Designing a minibinder against endonuclease III

The target is endonuclease III, a DNA repair enzyme, from Chloroflexota. The sequence used may cover just one domain.

Target: MDEQARVREIYQRLQRESANWEPTSLSYFKGEPFKALIAAMLSAQTREEQTTAAANRLFALADNPFDMLKLIDEQIYEAIQNVQYAEPKVGYVRDIAERVAANGGKVPETVEELVEYRGVGWKVAVLTLAVGYGRTEDITVDVHVARIGKRLGLVNPATKQPPKVNEELKRILPRDMWPHWNALMVQFGRNVCLPTYPRCPKCPLNDLCPKIGVDRVSTR

Starting binder: MSLEEIKEILREKYEKYGGENPDFKEVIDQLVESFDRGEISEDMPRDEIEIYFVLQLDDFGFNKLSDDEIEELFDKFYEEFVKGR

Computed backbone of the complex, before any changes:
């Protein structure tokens, strides 16, 4: 099986399996750039359920940058207190709301502009473009994308930096997969391709995966 | 090597690239707390721990470091908080 055929089969199998897995927290904000940006920033180091709950509480108070910048810090904190790093994230919410409001309510459409916002790194920026605008020139790289990319042989195991992982994935993944790859890897990585003791015997990709760097597996 | 040495290296690198470090202490504290939350563990492969380390740095805006600088910082973090546990 050539490499492009293997990649397409991987994607198809995982898409079929994803119906059995919880949607990612960010999928609820598809097509809404401001909400996607806020939710993506909140999601850093935070579990899916906690991100969804925090975002929903915050958006019940204000669902646009103009109303959000009117909130006081205590209102923002009370809405997001369940996320990891909630205290600094209050300031990030305020900075994002202020900057987007100053830009006429428009979320920037480039990574270069987005990373100038406090709390917004490369990963948050790329994720915002994929979820909020349904388009991106890049693949969002998180722990799941990086781990699974290496295990499947799509990324050189020595590559560390998220932008370089992104470059390597872009060379092998068809462009139409790029906006969707992160969400699929999150679902797969949370349910099957675990960091410690991945469930390779029950993995739908068991026959396609070279299992690079996998020394131990779950028998369950 | 000590946690204070790791913090100094990170601060120096951040200043080198002209950015503001809004909470350098929290970056290190939160990496350490990942062990308590079970997101990182001693039986996790070194490469997996490194993935968390690099992504945590990126999340807090330390995204202008070279691969060599990242390796040096991670080696020091790993010695302090994984091998020293």
């Amino acid at each position: 099986m050539d490499e492009q055929a293997r990649v397409r089969e991987i994607y198809q199998r995982l898409q079929r399996e994803s119906a059995n897995w919880e949607p990612t927290s960010l999928s609820y904000f598809k097509g809404e750039p401001f909400k996607a940006l806020i939710a993506a920033m909140l999601s850093a180091q935070t579990r899916e359920e906690q991100t969804t709950a925090a975002a929903n509480r915050l958006f019940a108070l204000a669902d646009n940058p103009f109303d959000m910048l009117k909130l006081i810090d205590e209102q923002i904190y009370e809405a997001i207190q369940n996320v990891q790093y909630a205290e600094p994230k209050v300031g990030y919410v305020r900075d994002i709301a202020e900057r987007v409001a100053a830009n006429g309510g428009k979320v920037p459409e480039t990574v270069e502009e987005l990373v100038e916002y406090r709390g917004v790194g490369w990963k948050v920026a790329v994720l915002t473009l994929a979820v909020g605008y349904g388009r991106t020139e890049d693949i969002t790289v998180d722990v799941h994308v990086a781990r699974i990319g290496k295990r499947l042989g799509l990324v050189n195991p020595a590559t560390k930096q998220p932008p370089k992982v992104n470059e390597e994935l872009k060379r092998i993944l068809p462009r139409d997969m790029w906006p969707h790859w992160n969400a699929l890897m999150v679902q797969f990585g949370r349910n099957v391709c675990l960091p410690t003791y991945p469930r390779c015997p029950k993995c739908p990709l068991n026959d396609l995966c070279p299992k690079i760097g996998v020394d131990r597996v779950s028998t369950r | 090597m000590s946690l204070e040495e790791i913090k100094e290296i990170l601060r120096e690198k951040y200043e080198k690239y002209g950015g503001e470090n809004p909470d350098f202490k929290e970056v290190i504290d939160q990496l350490v707390e990942s062990f308590d939350r079970g997101e990182i563990s001693e039986d996790m492969p070194r490469d997996e721990i490194e993935i968390y380390f690099v992504l945590q740095l990126d999340d807090f805006g330390f995204n202008k470091l070279s691969d060599d600088e990242i390796e040096e910082l991670f080696d020091k973090f790993y010695e302090e908080f994984v091998k020293g546990r």

This 85-residue minibinder lays its third helix across the target's Val143, Ala146 and Pro162. Its second helix reaches the target's Gln84 and Tyr85, while acidic side chains pair with the target's Lys123, Arg151, Lys160 and Lys164. All structures and outcomes here come from computation, and none from experiment.

Each variant makes its swaps in the current lead, initially the starting design, and is compared with it. Swapped residues always belong to the binder, and the partners they touch belong to the target.

1. What do E48L and E50K do? Glu48 and Glu50, both in helix 3, form salt bridges with the target's Arg151 and Lys160, respectively. Predicted binding is far weaker, and the variant has no reliable placement. Losing both acids and pointing a lysine toward Lys160 probably makes a poor match for this positive surface.

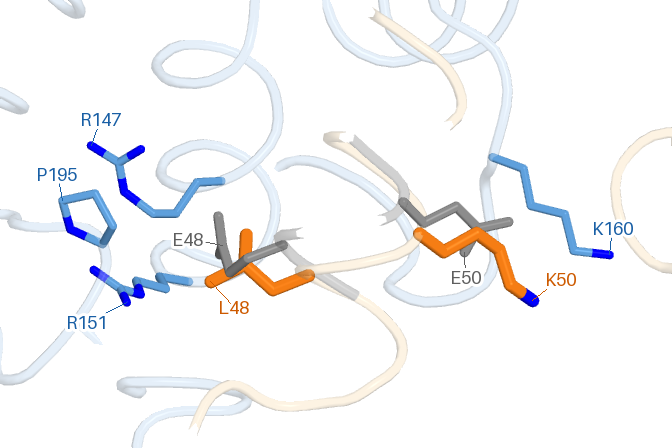
E48L and E50K near the target's Arg147, Arg151 and Lys160, with old side chains gray, new ones orange and target residues blue. Dashes in these pictures mark polar contacts in a single prediction; some don't hold up in repeat predictions, and the text doesn't count them.

2. How does E50K fare with I51V? Glu50 pairs with Lys160, and Ile51 rests against the target's Val143, Ala146 and Arg147. The variant badly underperforms in silico. Its position is uncertain, but charge repulsion and a smaller hydrophobic side chain could both contribute.

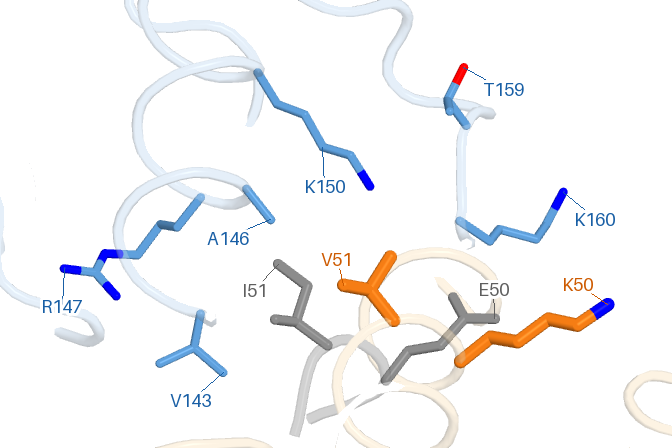
I51V and E50K near the target's Val143, Ala146, Arg147 and Lys160.

3. What about R37G with I70K? Arg37 in helix 2 hydrogen-bonds to the target's Gln84, while Ile70 in helix 4 grazes Gln161. The modelled interface deteriorates sharply, leaving no dependable arrangement. Glycine may loosen the helix, and lysine adds positive charge near a basic region.

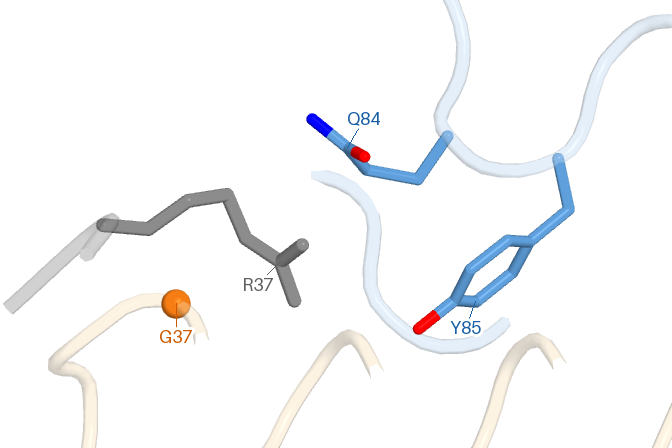
R37G, overlaid on the earlier design's pose, beside the target's Gln84 and Tyr85.

4. Where do L55P and D67G lead? Leu55 touches the target's Asp142, Val143 and Pro162, and Asp67 forms a salt bridge with Lys164. The pair is expected to reduce affinity greatly, and no convincing complex emerges. Proline probably disrupts helix 3, while glycine gives up the charge pair.

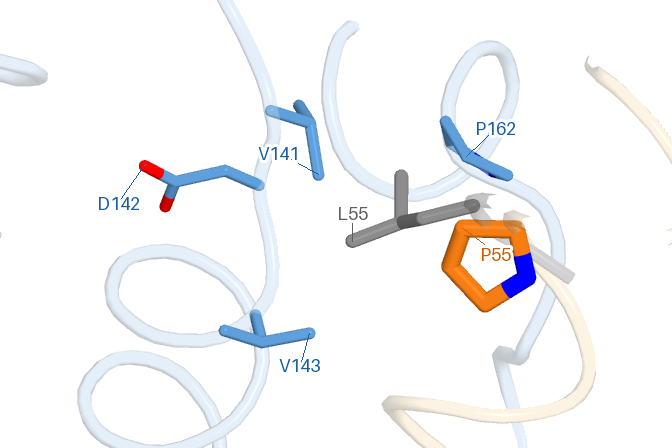
L55P near the target's Val141, Asp142, Val143 and Pro162.

5. What happens with E48W and F60L? Glu48 meets the target's Arg147 and Arg151, and Phe60 leans on Tyr85. Predicted binding is much weaker, with the binder's position unresolved. The lost salt bridge or the lost aromatic contact could be responsible.

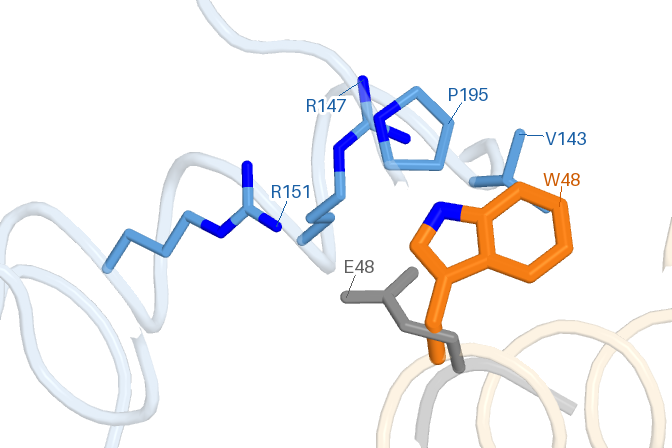
E48W near the target's Arg147, Arg151 and Pro195.

6. How do E50R, S66G and E71D compare? Both glutamates pair with the target's Lys160, and the loop residue Ser66 skims Gln161. This variant underperforms heavily in silico and cannot be placed with confidence. Arginine may repel Lys160, and the shorter aspartate may struggle to reach it.

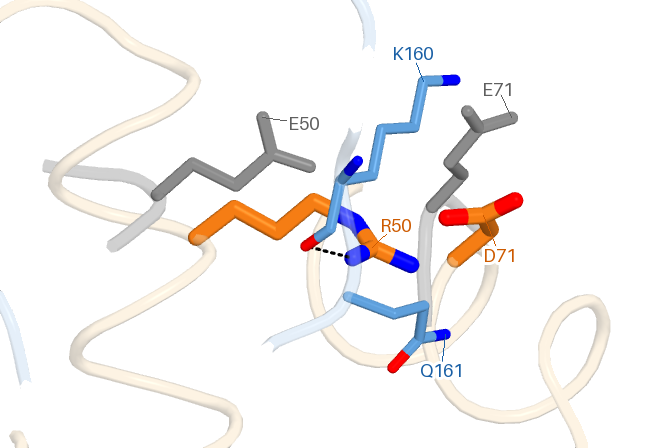
E50R and E71D beside the target's Lys160 and Gln161.

7. What comes of E50P and I51Y? Glu50 faces the target's Lys160, while Ile51 covers Val143, Ala146 and Arg147. The modelled interface deteriorates severely. There is no trustworthy structure to inspect, but a helix-breaking proline beside a bulky tyrosine could distort helix 3.

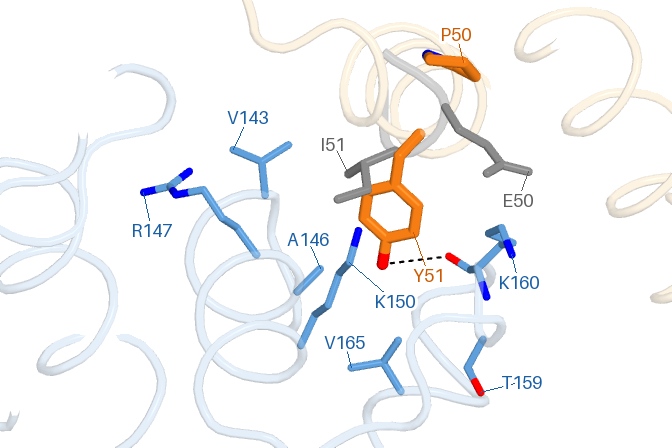
I51Y and E50P near the target's Val143, Ala146, Arg147 and Lys160.

8. What if E48L comes with I70E? Glu48 contacts the target's Arg147 and Arg151, and Ile70 brushes Gln161. Predicted binding is weaker. Leu48 still touches Arg147 but cannot form the Arg151 salt bridge, and Glu70 remains peripheral. The binder's Ile51 also loses Val143 and Arg147, suggesting that helix 3 sits less snugly.

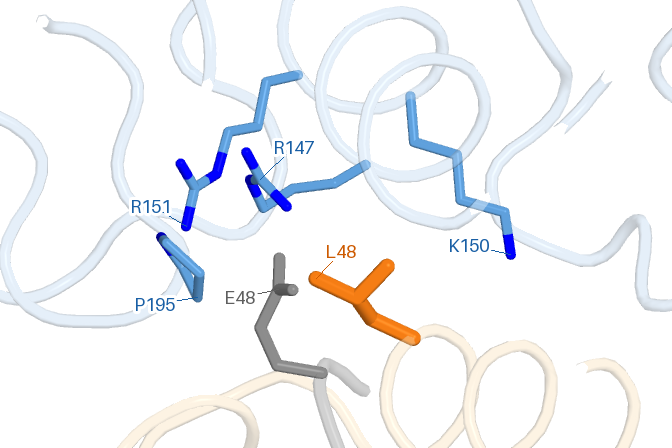
E48L near the target's Arg147, Lys150 and Arg151.

9. How about P45L and F60Y? Pro45, in a loop, lightly touches the target's Pro195, and Phe60 lies against Tyr85. These swaps are expected to reduce affinity sharply, and the binder finds no clear orientation. The original contacts do not explain so large a drop.

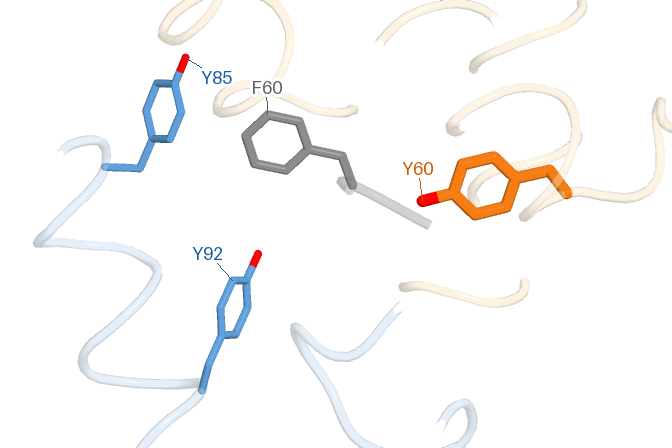
F60Y, overlaid on the earlier design's pose, near the target's Tyr85 and Tyr92.

10. What do D43Q and I51F bring? Asp43 grazes the target's Thr196 and Tyr197, while Ile51 sits on Val143, Ala146 and Arg147. The variant underperforms in silico. Gln43 has no lasting partner. Phe51 keeps Ala146 but trades Val143 and Arg147 for Val141, Val165 and the stretch from Lys160 to Pro162, so wider contact need not mean a better fit.

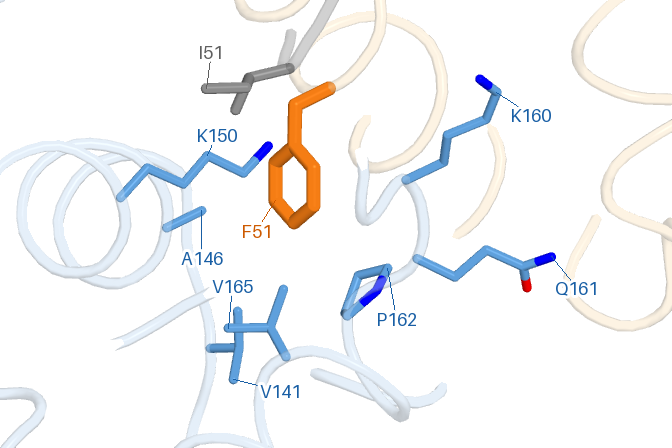
I51F among the target's Val141, Ala146, Pro162 and Val165.

11. What follows from E39Y and E50Q? The loop residue Glu39 has no regular partner, and Glu50 pairs with the target's Lys160. Predicted binding is about the same, so the starting design remains the current lead. Tyr39 reaches Gln84, and Gln50 still touches Lys160, though the binder's Phe60 leaves Tyr85. The salt bridge appears dispensable here, unless the new contacts mask its loss.

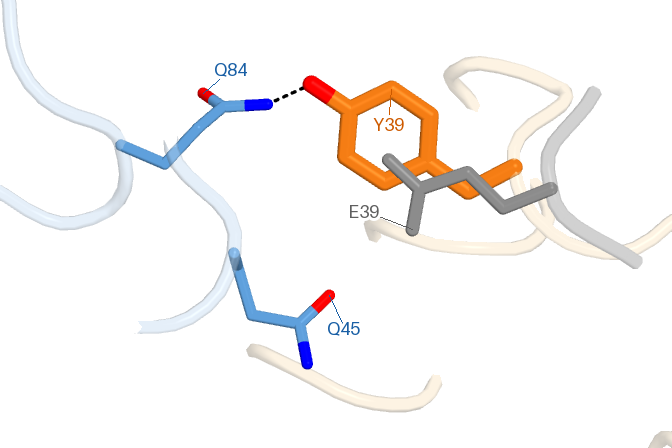
E39Y near the target's Gln45 and Gln84.

12. What is the effect of D23N and G84K? Neither Asp23 in helix 2 nor Gly84 in helix 4 keeps contact with the target. The modelled interface improves, and this variant becomes the current lead. Asn23 settles against the target's Tyr85, while Lys84 stays clear. Elsewhere, the binder's Glu39 gains a salt bridge to Arg47, Glu48 reaches Pro195 and Ile70 meets Gln161, though hydrogen bonds to the target's Gln45 disappear. A neutral amide may suit the aromatic ring, but the swaps are not tested separately.

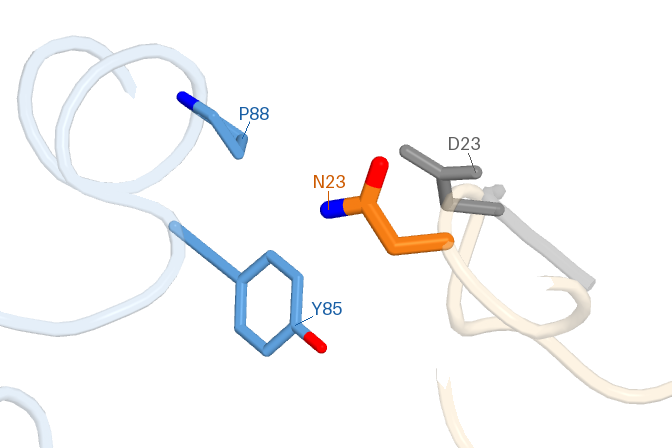
D23N beside the target's Tyr85 and Pro88.

13. How do M44I, I51L and L65Q perform? Met44 touches the target's Pro195, Ile51 lies by Val143, Ala146 and Arg147, and Leu65 hydrogen-bonds to Gln161 through its backbone. Predicted binding is far weaker. Gln65 preserves that bond, but Ile44 merely skims Thr196, Leu51 misses Arg147, and the new salt bridge to Arg47 goes. Side-chain shape probably matters as much as hydrophobicity.

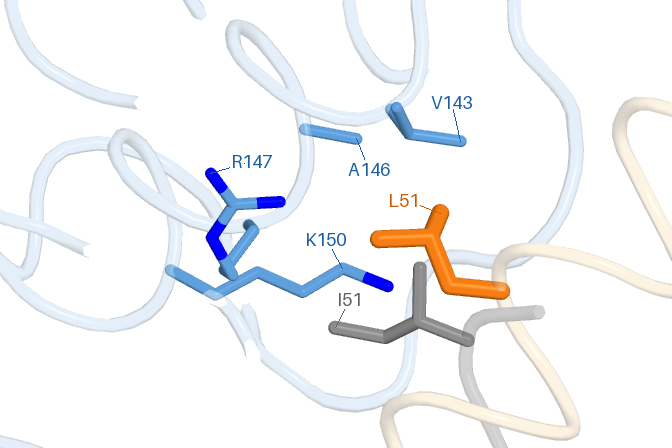
I51L near the target's Val143, Ala146 and Arg147.

14. What about N23Y, E26Y and D58F? Asn23 contacts the target's Tyr85, Glu26 grazes it, and Asp58 in helix 3 touches Pro162. The variant performs about level with the current lead in silico and is not kept. Tyr23 reaches Pro88 and Tyr92, Tyr26 meets Tyr85 and Pro88, and Phe58 spans Gln161 to Pro163. However, the binder shifts, separating its Glu48 from Arg147 and Pro195, and its Ile51 from Val143. Gains and losses may cancel.

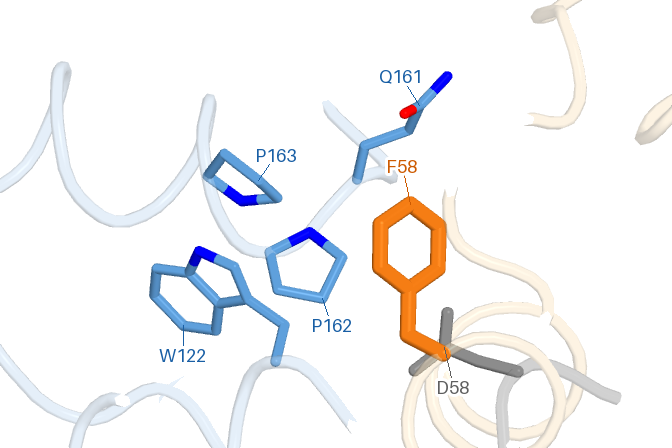
D58F near the target's Trp122, Gln161, Pro162 and Pro163.

15. What if E26Y and D58F come with L55F? Glu26 brushes the target's Tyr85, Asp58 meets Pro162, and Leu55 touches Asp142, Val143 and Pro162. The combination is expected to enhance affinity and becomes the current lead. Phe55 adds Val141 and Ala146 to leucine's partners, Phe58 covers Gln161 to Pro163, and Tyr26 rests on Tyr85. The binder's Asp67 also gains a hydrogen bond to Gln161, though Ile51 loses Arg147. The rings probably cover this largely nonpolar patch more fully, but no single swap can take the credit.

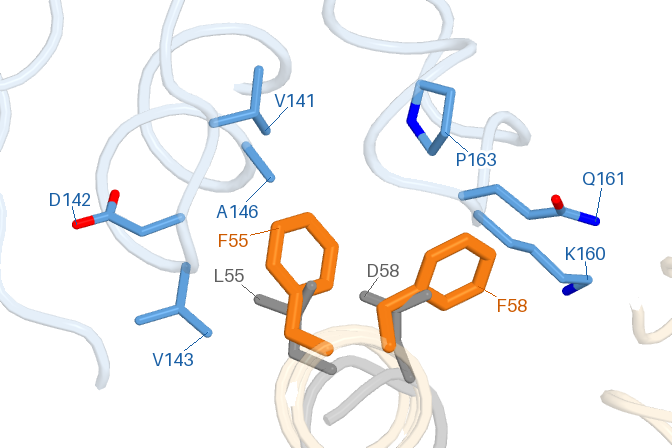
L55F and D58F near the target's Val141, Val143, Ala146 and Pro163.

16. What do F58L, F60E and S66H change? Phe58 covers the target's Gln161 to Pro163, Phe60 touches Gln45 and Tyr85, and Ser66 skims Gln161. The modelled interface deteriorates. Leu58 retains only Pro162, Glu60 hydrogen-bonds to Gln45 but leaves Tyr85, and His66 has no steady partner. Despite some new contacts elsewhere, the binder's Glu50 salt bridge and Leu65 backbone bond also vanish. Reduced aromatic coverage is a plausible cause.

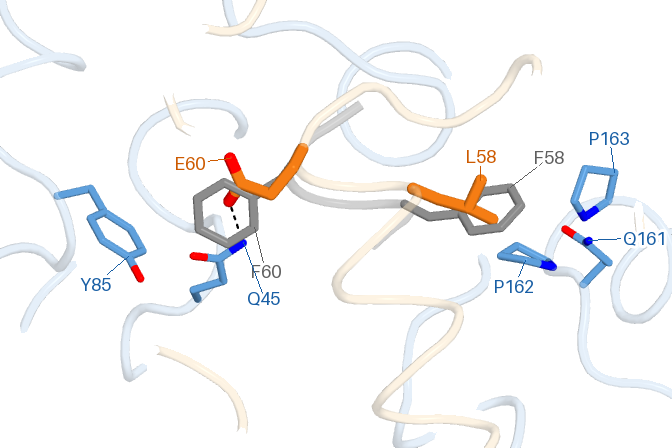
F58L and F60E near the target's Gln45, Tyr85, Pro162 and Pro163.

17. How do Q30Y and M44W fare? Gln30 in helix 2 now only brushes the target's Gln45 and Tyr85, while Met44 rests on Pro195. The variant outperforms the current lead in silico and replaces it. Tyr30 lies against Gln45, and Trp44 covers both Pro195 and Thr196. Broad rings may bury more surface on either side of the central helix.

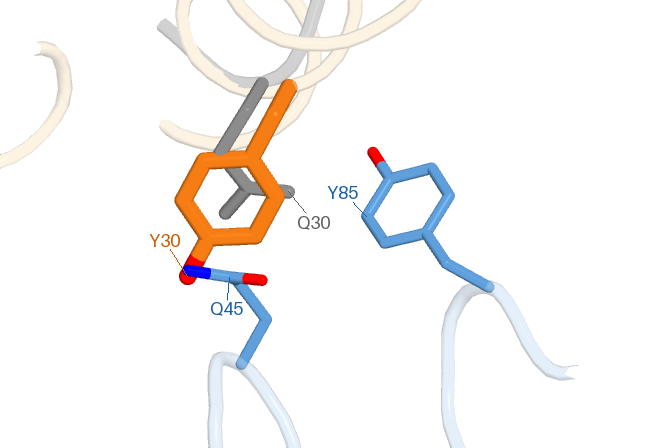
Q30Y beside the target's Gln45 and Tyr85.

18. What happens with V27F and R37N? In the current lead, neither Val27 nor Arg37 in helix 2 holds a contact with the target. Predicted binding is essentially unchanged, and the swaps are not kept. Neither replacement finds a partner, which probably explains the indifference.

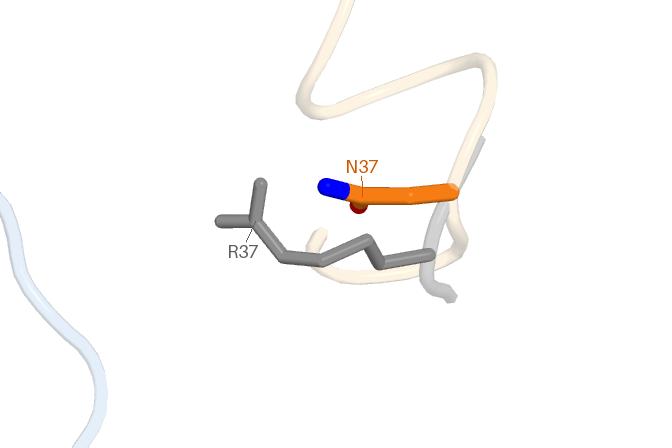
R37N, with no target residue close enough to draw.

The best design overall is variant 17, which carries D23N, E26Y, Q30Y, M44W, L55F, D58F and G84K. It far outperforms the starting design in silico, and its interface is predicted with confidence.

Final binder: MSLEEIKEILREKYEKYGGENPNFKYVIDYLVESFDRGEISEDWPRDEIEIYFVFQLFDFGFNKLSDDEIEELFDKFYEEFVKKR

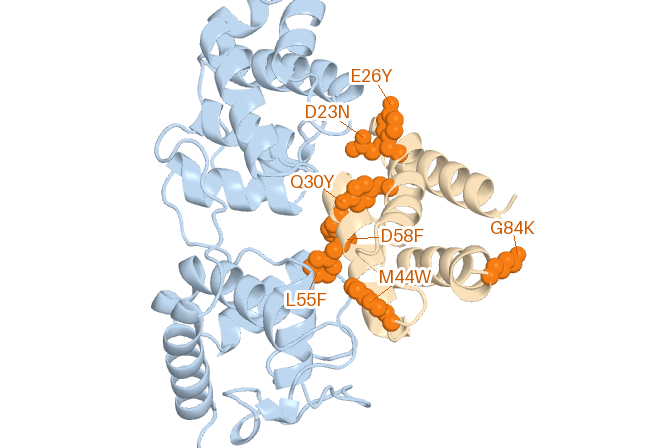
The final complex, with the target pale blue, the binder pale orange and side chains that differ from the start shown as orange spheres.

For this target, the predictions favor an intact helix 3 with a hydrophobic face: Ile51 against the target's Val143 and Arg147, Phe55 over Val141 to Val143, Ala146 and Pro162, and Phe58 on Pro162 and Pro163. Aromatic side chains also suit the flanks, with Trp44 on the target's Pro195 and Thr196, Tyr30 on Gln45, and Phe60 on Gln45 and Tyr85.

Around that core, the predictions favor acids at binder positions 48, 50 and 67, facing the target's Arg151, Lys160 and Lys164, though glutamine seems tolerable at 50. The binder's Leu65 backbone and Asp67 add hydrogen bonds to the target's Gln161. They argue against positive charge at binder position 50, proline in helix 3, and replacing Glu48, Ile51 or Phe60. Because every swap comes in combination, these preferences remain inferences.